Client: My target is a YbaK/aminoacyl-tRNA synthetase-associated domain-containing protein from a Candidatus Uhrbacteria bacterium.

Target sequence: MPSVPVFDRIKDLLNTVGVQYDLKEHAPVFTSQAAADARGAKLEQGAKSLVLHVDKERYILAVISATKQADFHKLRDHLGVRKVRLATPEEVLKVTGCTIGSVPPFGNLLNLPTYVDPSLAMNEIIAFNPGSHTHSILMTYEDYADLVGPEVVAFAK

Starting binder, a 66-residue minibinder: MEFLKSDYIPEKLLERLVERFKEAGASEEEVKKLIEKVKSNQGKMVNSLSEIIKAIKELKRVKDKQ

Folding the sequences together gives this model.
């Protein structure tokens, strides 16, 4: 069947469950600081979603605060796999239907196992691009965690 | 490692959706059927979530026709 854009699926999910969230429209943003400014949010509240290739044809979603960098060796060791690398832009599009920088932290909607670093999980409110470079959603981390079921793993440098 | 289980509906999400289903007027039998359908799909997120949301919306549509 035709895929529904993930942005619409996120809104549908949030509305059906009755989650409180803010949806903001803004000019396209391409850096974490510009996104924070456009959202009126702190940089650390911004979720950076990384699509990672782990083995063979398997991918995961690693989510971390925009203030941190991922240590792929920590994820490799946690997962018990041989190698972890960033997915290429082509792989990201194929796997998620999203372009780089617009991938939402909703791995369950993308069929990706989701791992969240404490740097994001410690925030009461998180902010992210929901499959669009011109939109942001702000919601509680608690609601996000309930909806997505991520595993919390320390993988920041 | 269980990282491939991302295609299962999170338990807390299922619980919240079932509550919305009940609030929309679902009977105990309708709730049981929904849960059985989720189990028959092996909890696959895409199919299970779509079916649950559709069921909730349909119940609300029927109630709104009063």
């Amino acid at each position: 069947m035709p895929s529904v854009p993930v942005f619409d699926r996120i809104k549908d999910l949030l509305n059906t469950v009755g989650v409180q969230y803010d949806l903001k429209e803004h000019a396209p943003v391409f850096t974490s600081q510009a996104a924070a400014d456009a959202r009126g949010a702190k940089l650390e509240q911004g979720a950076k979603s990384l699509v990672l290739h782990v083995d063979k044809e398997r991918y995961i979603l690693a989510v971390i605060s925009a203030t941190k960098q991922a240590d792929f060796h920590k994820l490799r060791d946690h997962l018990g796999v041989r190698k972890v690398r960033l997915a290429t832009p082509e792989e990201v599009l194929k796997v998620t239907g999203c372009t780089i920088g617009s991938v939402p932290p909703f791995g369950n909607l993308l069929n990706l196992p989701t791992y969240v670093d404490p740097s994001l999980a410690m925030n009461e409110i998180i902010a992210f691009n929901p499959g669009s470079h011109t939109h942001s959603i702000l919601m509680t981390y608690e609601d996000y965690a309930d909806l997505v079921g991520p595993e919390v793993v320390a993988f920041a440098k | 490692m269980e990282f491939l289980k991302s295609d299962y509906i999170p338990e807390k999400l299922l619980e919240r959706l079932v509550e919305r289903f009940k609030e929309a007027g679902a009977s105990e039998e309708e709730v049981k059927k929904l849960i059985e359908k989720v189990k028959s799909n092996q909890g696959k997120m895409v199919n299970s979530l779509s079916e649950i949301i559709k069921a909730i919306k349909e119940l609300k549509r029927v109630k709104d026709k009063q």

Where is the site?

Consultant: It is mostly helical, spanning target residues R9 to V17, N108 to P113 and D143 to G149, with R58 and L79 alongside. All structures and binding effects here are computed, not measured. Each candidate mutates the template, our best binder so far, and is compared with it.

Client: Binder M1 grazes target H78 and L79. Binder L13, in helix 1, rests against target L147 and shares a backbone hydrogen bond with D146. M1G/L13Y would impair predicted recognition. True?

Consultant: True, predicted recognition is severely impaired, and no reliable binding arrangement emerges. Tyrosine may be too bulky there, though M1G could contribute.

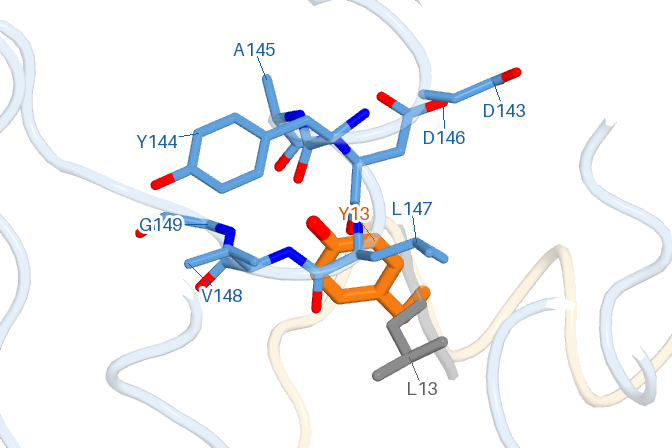
Binder L13Y overlaid on the template's pose near target D146 and L147, with the old side chain gray, the new one orange and target residues blue. Here and below, any dashes link polar atoms that lie close in one sampled model; only those that persist from model to model count as bonds in the text.

Client: Binder L17 touches target V17, near binder L13's contact with L147. How does L13F/L17F change predicted affinity?

Consultant: It probably lowers it greatly, leaving the binder's placement uncertain. Both positions stay hydrophobic, so the shape of one or both rings may be the problem.

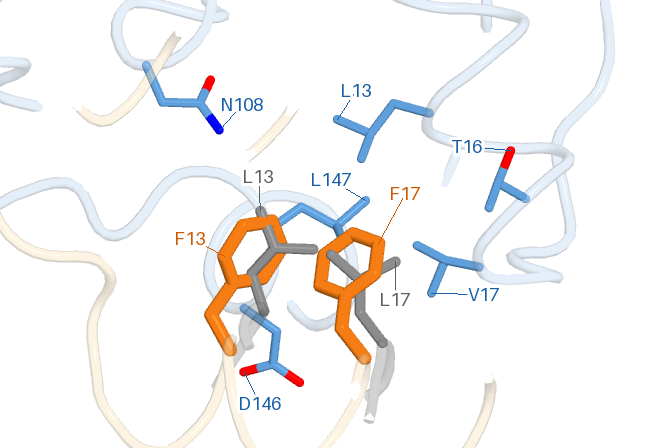
Binder L13F/L17F with target V17, D146 and L147.

Client: Binder P10, in the loop before helix 1, lies against target V148 and G149. Might P10R be expected to bind more poorly?

Consultant: Yes, far poorer binding is expected, with no dependable docking. A long, charged side chain may not suit this snug, uncharged spot.

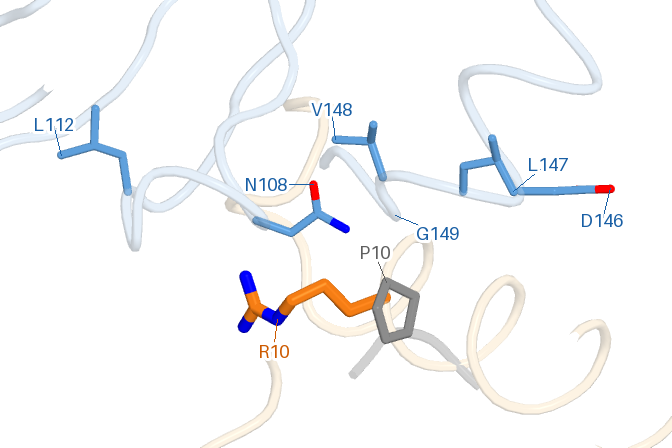
Binder P10R overlaid on the template's pose near target V148 and G149.

Client: Binder Y8 has no lasting target contact, and binder L49, in helix 3, only brushes target L13 and L109. Will Y8K/L49I engage the target more strongly?

Consultant: Yes, more strongly in the prediction, so this becomes the template. I49 settles against target N108 and L109, while K8 stays uninvolved. Binder V46 gains contact with target L109, and binder S6 stops resting on L112. Isoleucine's branching may fit better, but neither mutation is isolated.

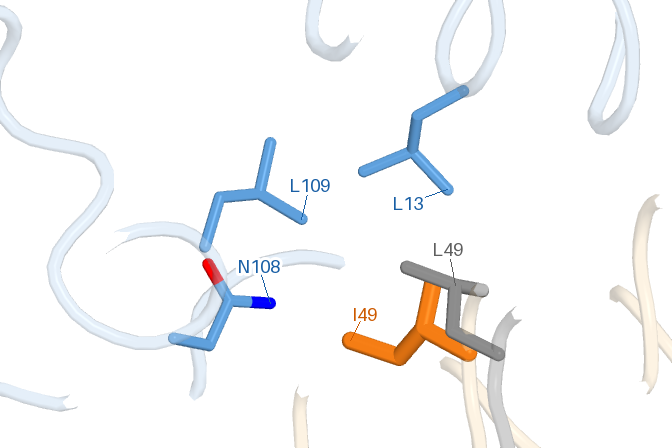
Binder L49I with target L13, N108 and L109.

Client: Binder K57, in helix 3, forms a salt bridge with target D12, and binder P10 meets V148 and G149. P10L/K57P would impair predicted recognition. True?

Consultant: True, predicted recognition suffers badly, and the complex is poorly defined. Proline cannot form that bridge and tends to break helices, while leucine might crowd position 10.

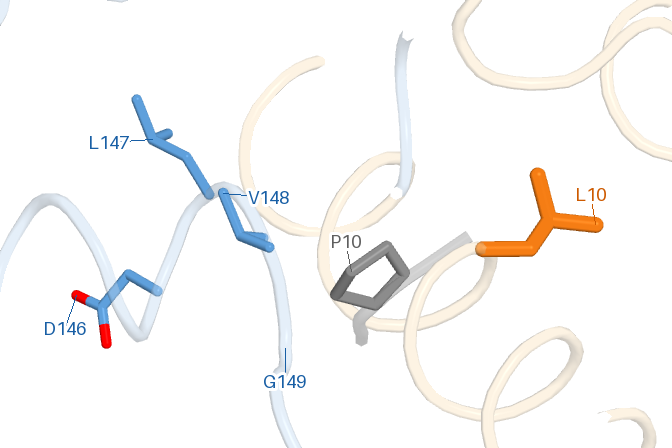
Binder P10L overlaid on the template's pose near target V148 and G149.

Client: Binder R16, in helix 1, touches target V17 and forms salt bridges with D143 and D146. How does R16I change predicted affinity?

Consultant: It probably leaves it unchanged, and the template stays. I16 keeps the V17 contact but loses the bridges. Target D146 also loses a salt bridge to binder K12 and its backbone bond to binder L13. Perhaps water competes well for these polar groups, making them worth less than they look.

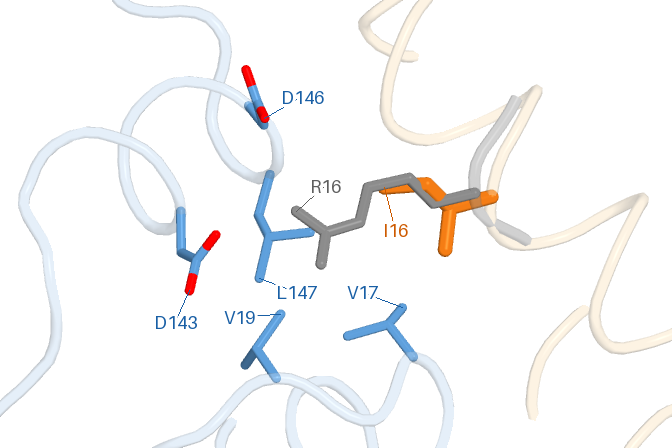
Binder R16I with target V17, D143 and D146.

Client: Binder V46, in helix 3, sits against target L109 and N111. Might V46A be expected to bind more poorly?

Consultant: No; it should bind better, and it becomes the template. A46 still touches L109, and its backbone hydrogen-bonds to N111 and to the backbone of N108. Binder K44 now reaches target N111, as does a backbone bond from binder M45. The smaller side chain seems to let the main chain approach more closely.

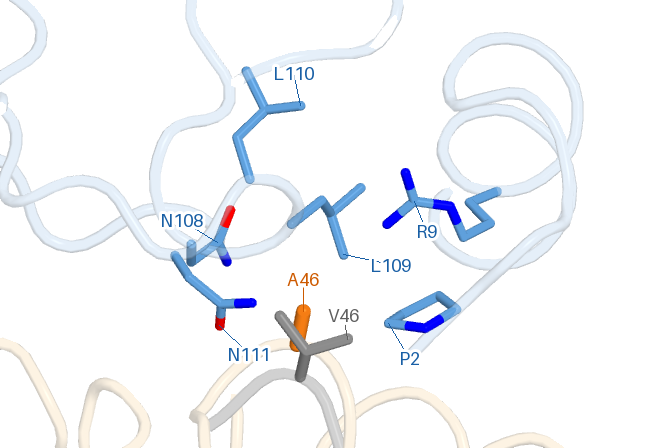
Binder V46A with target N108, L109 and N111.

Client: In this template, binder M1 contacts target V81. Will M1N engage the target more strongly?

Consultant: No, about as strongly in the prediction, so we keep the template. N1 merely skims target L79 and G80, suggesting that this end of the chain contributes little.

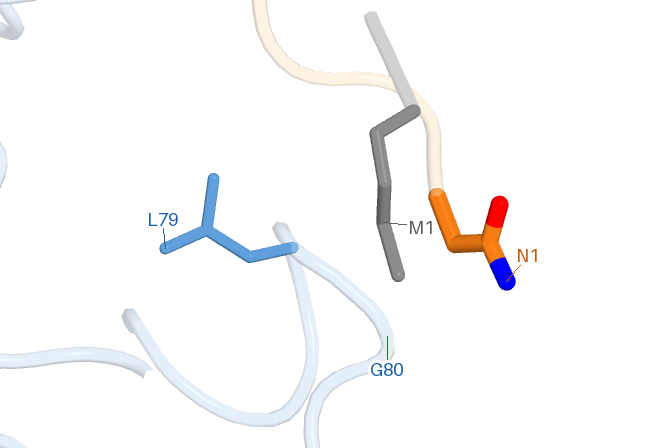
Binder M1N near target L79 and G80, with the template overlaid on the new pose.

Client: Binder L4, in the opening loop, has no consistent partner. L4F would impair predicted recognition. True?

Consultant: Not true; predicted recognition stays steady, and the template stands. F4 glances off target R58. Aromatic rings can stack with arginine, but this contact may be too light to matter.

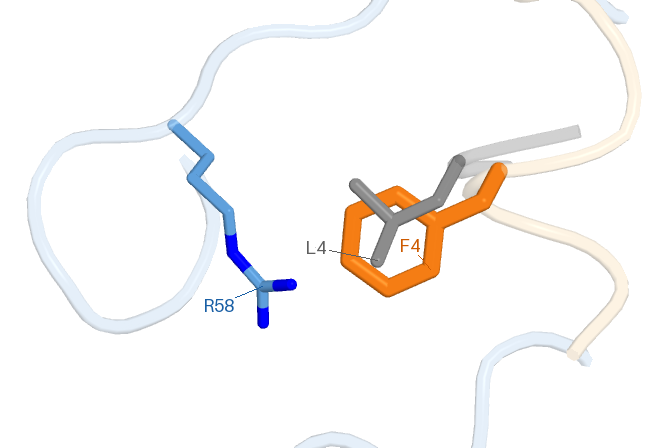
Binder L4F with target R58.

Client: Binder P10 still lies against target V148 and G149. How does P10N change predicted affinity?

Consultant: It probably leaves it unchanged, so proline stays. N10 retains only the G149 contact. Since asparagine is tolerated and arginine is not, compactness or lack of charge may matter more than the proline ring.

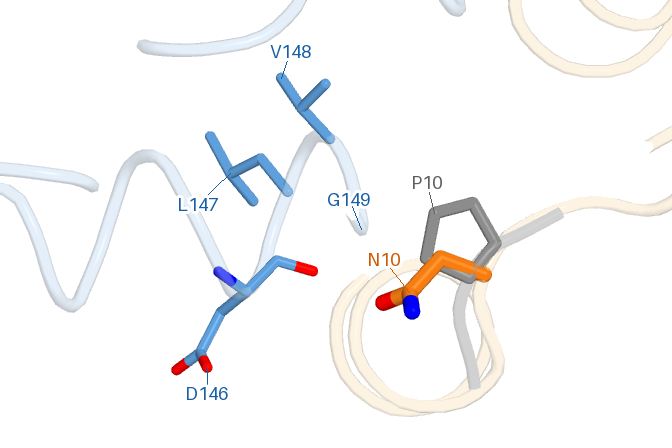
Binder P10N with target V148 and G149.

Client: Binder L13 meets target D146 and L147, and binder L17 meets V17. Might L13I/L17K be expected to bind more poorly?

Consultant: Yes, much poorer binding is expected, without a credible placement. Isoleucine branches nearer the backbone than leucine, and lysine brings charge to a hydrophobic contact. Either could be responsible.

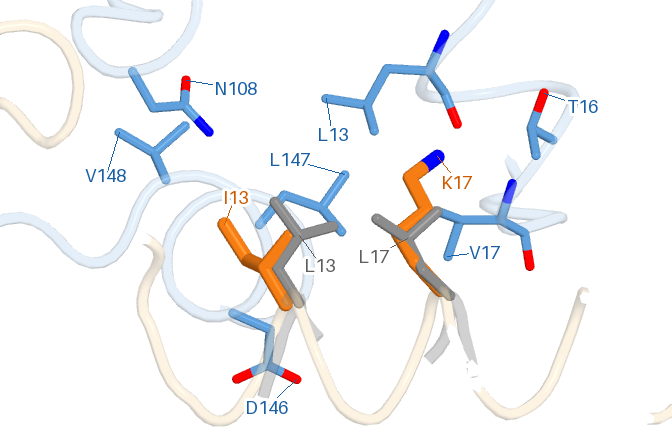
Binder L13I/L17K overlaid on the template's pose near target V17, D146 and L147.

Client: Binder F3 touches target R58, L79, V81 and Y115, and binder P10 touches V148 and G149. Binder R20 meets target T16 and V17, hydrogen-bonding to the latter's backbone, while binder M45 meets N108 and bonds to N111. Will F3Y/P10D/R20H/M45R engage the target more strongly?

Consultant: No, far less strongly in the prediction, and its position is unresolved. New charges at binder positions 10 and 45 may be unwelcome, but the effects cannot be separated.

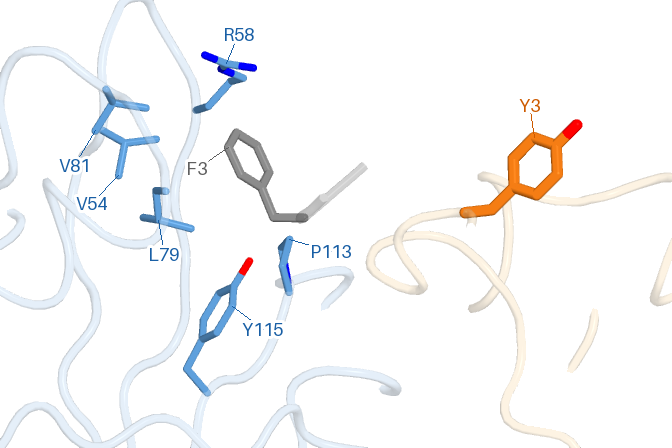
Binder F3Y overlaid on the template's pose near target R58, L79, V81 and Y115.

Client: Binder M1 touches target V81, and binder S6 now has no regular partner. Binder A46 meets target N108, L109 and N111, and binder K57 pairs with D12. M1F/S6I/A46D/K57Y would impair predicted recognition. True?

Consultant: True, predicted recognition is impaired. F1 finds no lasting contact, while I6 lies along target N111, L112 and P113. D46 forms a salt bridge with target R9 and bonds to N111, but lacks the N108 backbone bond. Y57 trades the D12 bridge for a hydrogen bond to target T16. The losses may outweigh the gains, though no single mutation can be blamed.

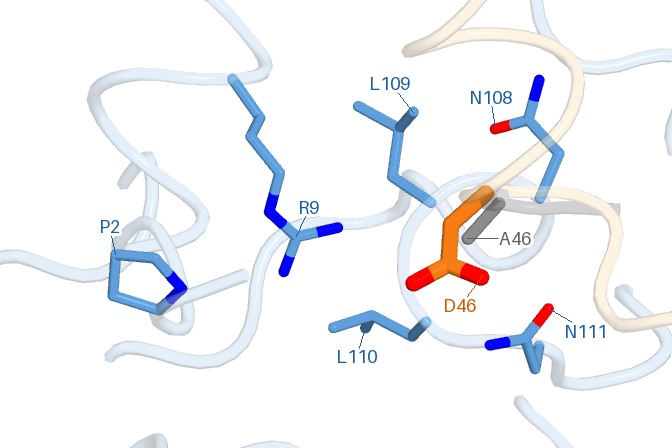
Binder A46D with target R9, N108, L109 and N111.

Client: Binder S6 is free, while binder P10 meets target V148 and G149, binder L13 meets D146 and L147, and binder M45 meets N108 and N111. How does S6L/P10I/L13R/M45Y change predicted affinity?

Consultant: It probably lowers it sharply, and no trustworthy complex appears. Arginine beside hydrophobic target L147 is one plausible cause among several.

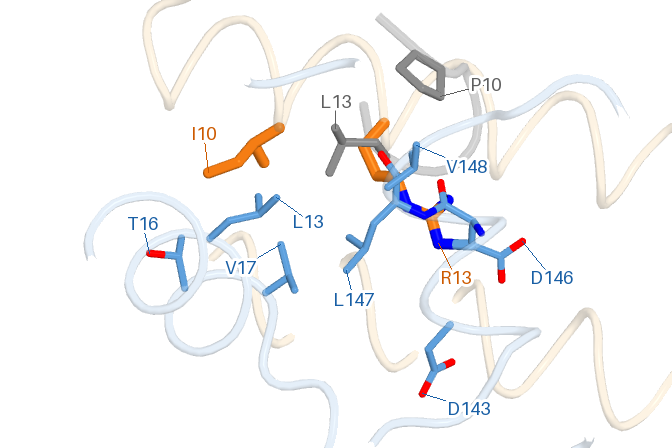
Binder L13R/P10I with target D146, L147 and V148.

Client: Binder M1 touches target V81, and binder R20 meets T16 and V17, including that backbone bond. Binder L4 and A55 have no stable partners. Might M1N/L4F/R20A/A55I be expected to bind more poorly?

Consultant: No; it should bind better, making it the new template. F4 rests against target R58 and P113, N1 brushes R58, A20 keeps only T16, and I55 makes no sustained contact. M1N and L4F are each neutral alone, so the gain presumably involves R20A, A55I or the combination. The contacts do not settle which.

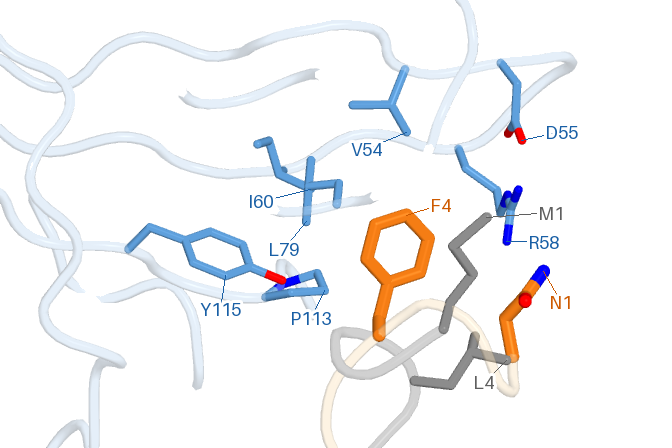
Binder L4F/M1N with target R58, L79 and P113.

Client: Binder K12 leans on target D146, and binder M45 touches N108 while its backbone bonds to N111. Will K12Y/M45Q engage the target more strongly?

Consultant: No, much less strongly in the prediction, with no convincing fit. Losing a positive charge near target D146 could hurt, as could replacing hydrophobic methionine with polar glutamine.

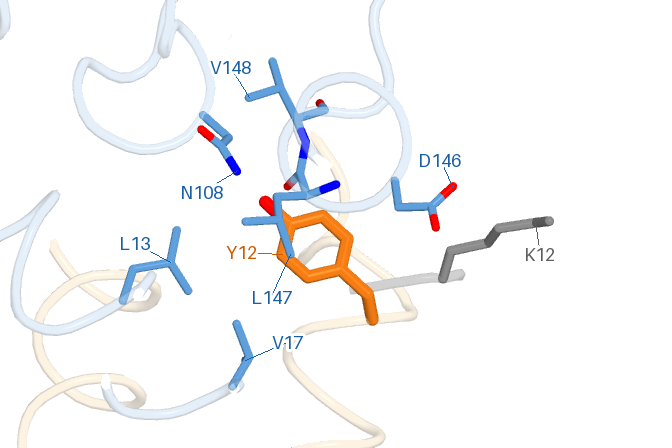
Binder K12Y overlaid on the template's pose near target D146 and L147.

Client: Binder I56, in helix 3, touches target T16. I56V would impair predicted recognition. True?

Consultant: True, predicted recognition is impaired. V56 still reaches T16, and binder F3 even gains contact with target V81 and a backbone bond to Y115. The contacts do not explain the drop, though one carbon fewer may loosen the packing.

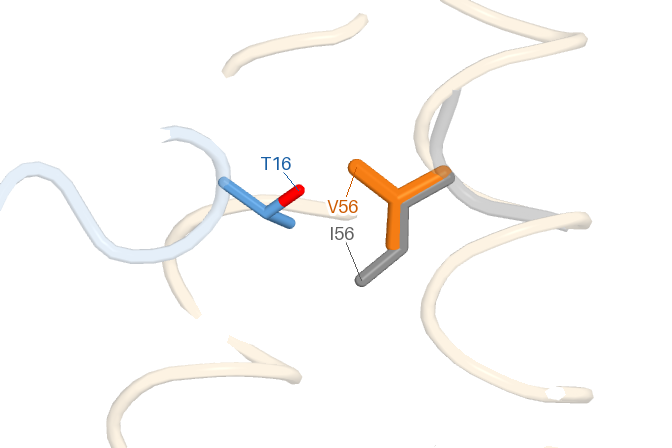
Binder I56V with target T16.

Client: Binder K5 has no settled contact. Binder L13 meets target D146 and L147, binder L17 meets V17, and binder A46 meets N108, L109 and N111. How does K5A/L13N/L17I/A46R change predicted affinity?

Consultant: It probably lowers it drastically, leaving the docking in doubt. Arginine could obstruct the close backbone approach at binder position 46, and both leucines change too, so the cause is uncertain.

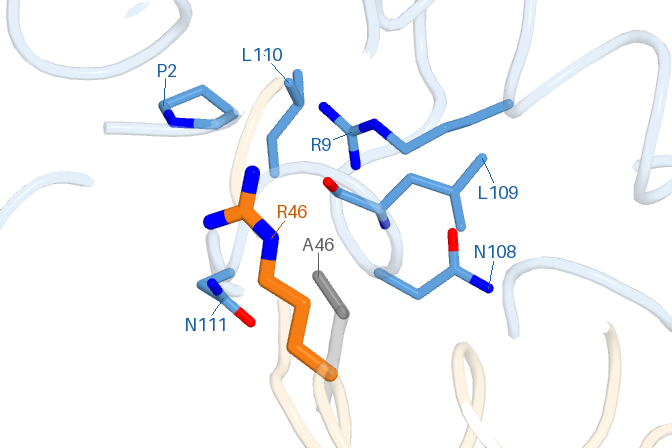
Binder A46R overlaid on the template's pose near target R9, N108, L109 and N111.

Client: Binder F4 touches target R58 and P113, binder P10 touches V148 and G149, and binder K44 touches N111. Binder R16 meets target V17 and bridges to D143 and D146. Might F4Y/P10V/R16K/K44M be expected to bind more poorly?

Consultant: Yes, far poorer binding is expected. The binder shifts: Y4 and V10 lose steady contact, K16 keeps only V17, and M44 stays by N111. Binder K12 and L13 lose their partners, while binder K8 bridges to target D146 and binder I9 meets target L13 and L147. This suggests a less favorable seating of helix 1, with no single mutation isolated.

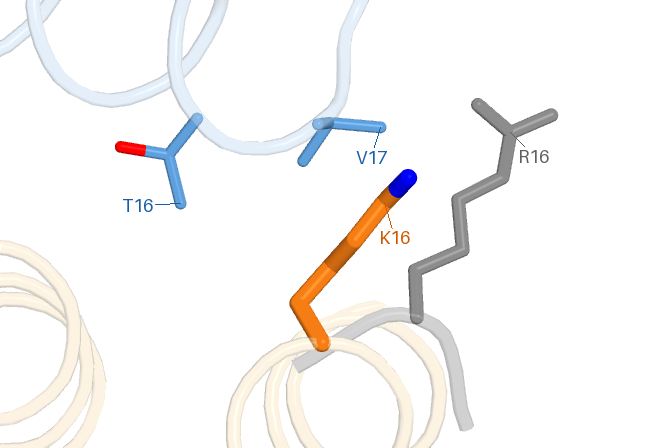
Binder R16K near target T16 and V17, with the template overlaid on the new pose.

Client: Which design is best overall?

Consultant: The template carrying M1N/L4F/Y8K/R20A/V46A/L49I/A55I. It is predicted to bind far better than the start, with a confidently modelled interface.

Final sequence: NEFFKSDKIPEKLLERLVEAFKEAGASEEEVKKLIEKVKSNQGKMANSISEIIKIIKELKRVKDKQ

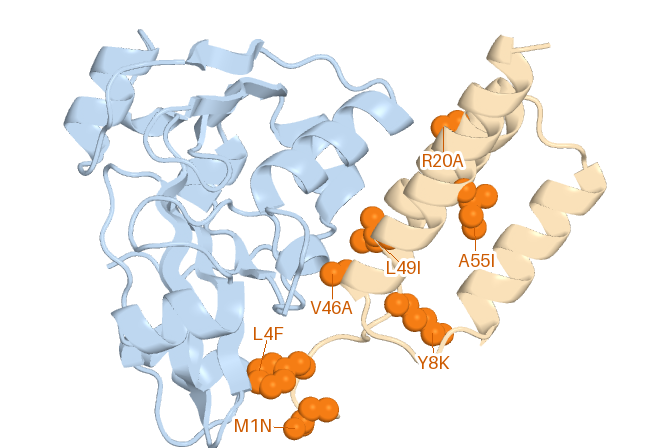
The whole final complex, with the target pale blue, the binder pale orange and side chains that differ from the start as orange spheres.

Client: What does this target want from a binder?

Consultant: The predictions favor close, largely hydrophobic contact from helices 1 and 3. In helix 3, they favor a small residue at binder position 46, allowing backbone bonds to target N108 and N111, and isoleucine at 56 against target T16. The best design also sets I49 against target N108 and L109, I53 against target D12, L13 and T16, and K57 opposite target D12.

They favor keeping binder L13 against target L147, binder L17 against V17 and binder M45 against N108. Every candidate replacing any of these fares far worse, although always alongside another mutation. Binder position 10 suits proline or asparagine beside target G149. Binder position 1 looks forgiving, and binder R16 can give way to isoleucine.

The predictions discourage arginine at binder position 10, valine at 56 and, more tentatively, charged residues at 46. They also warn against judging by polar contacts alone, since one candidate loses salt bridges at no predicted cost and another gains one yet fares worse.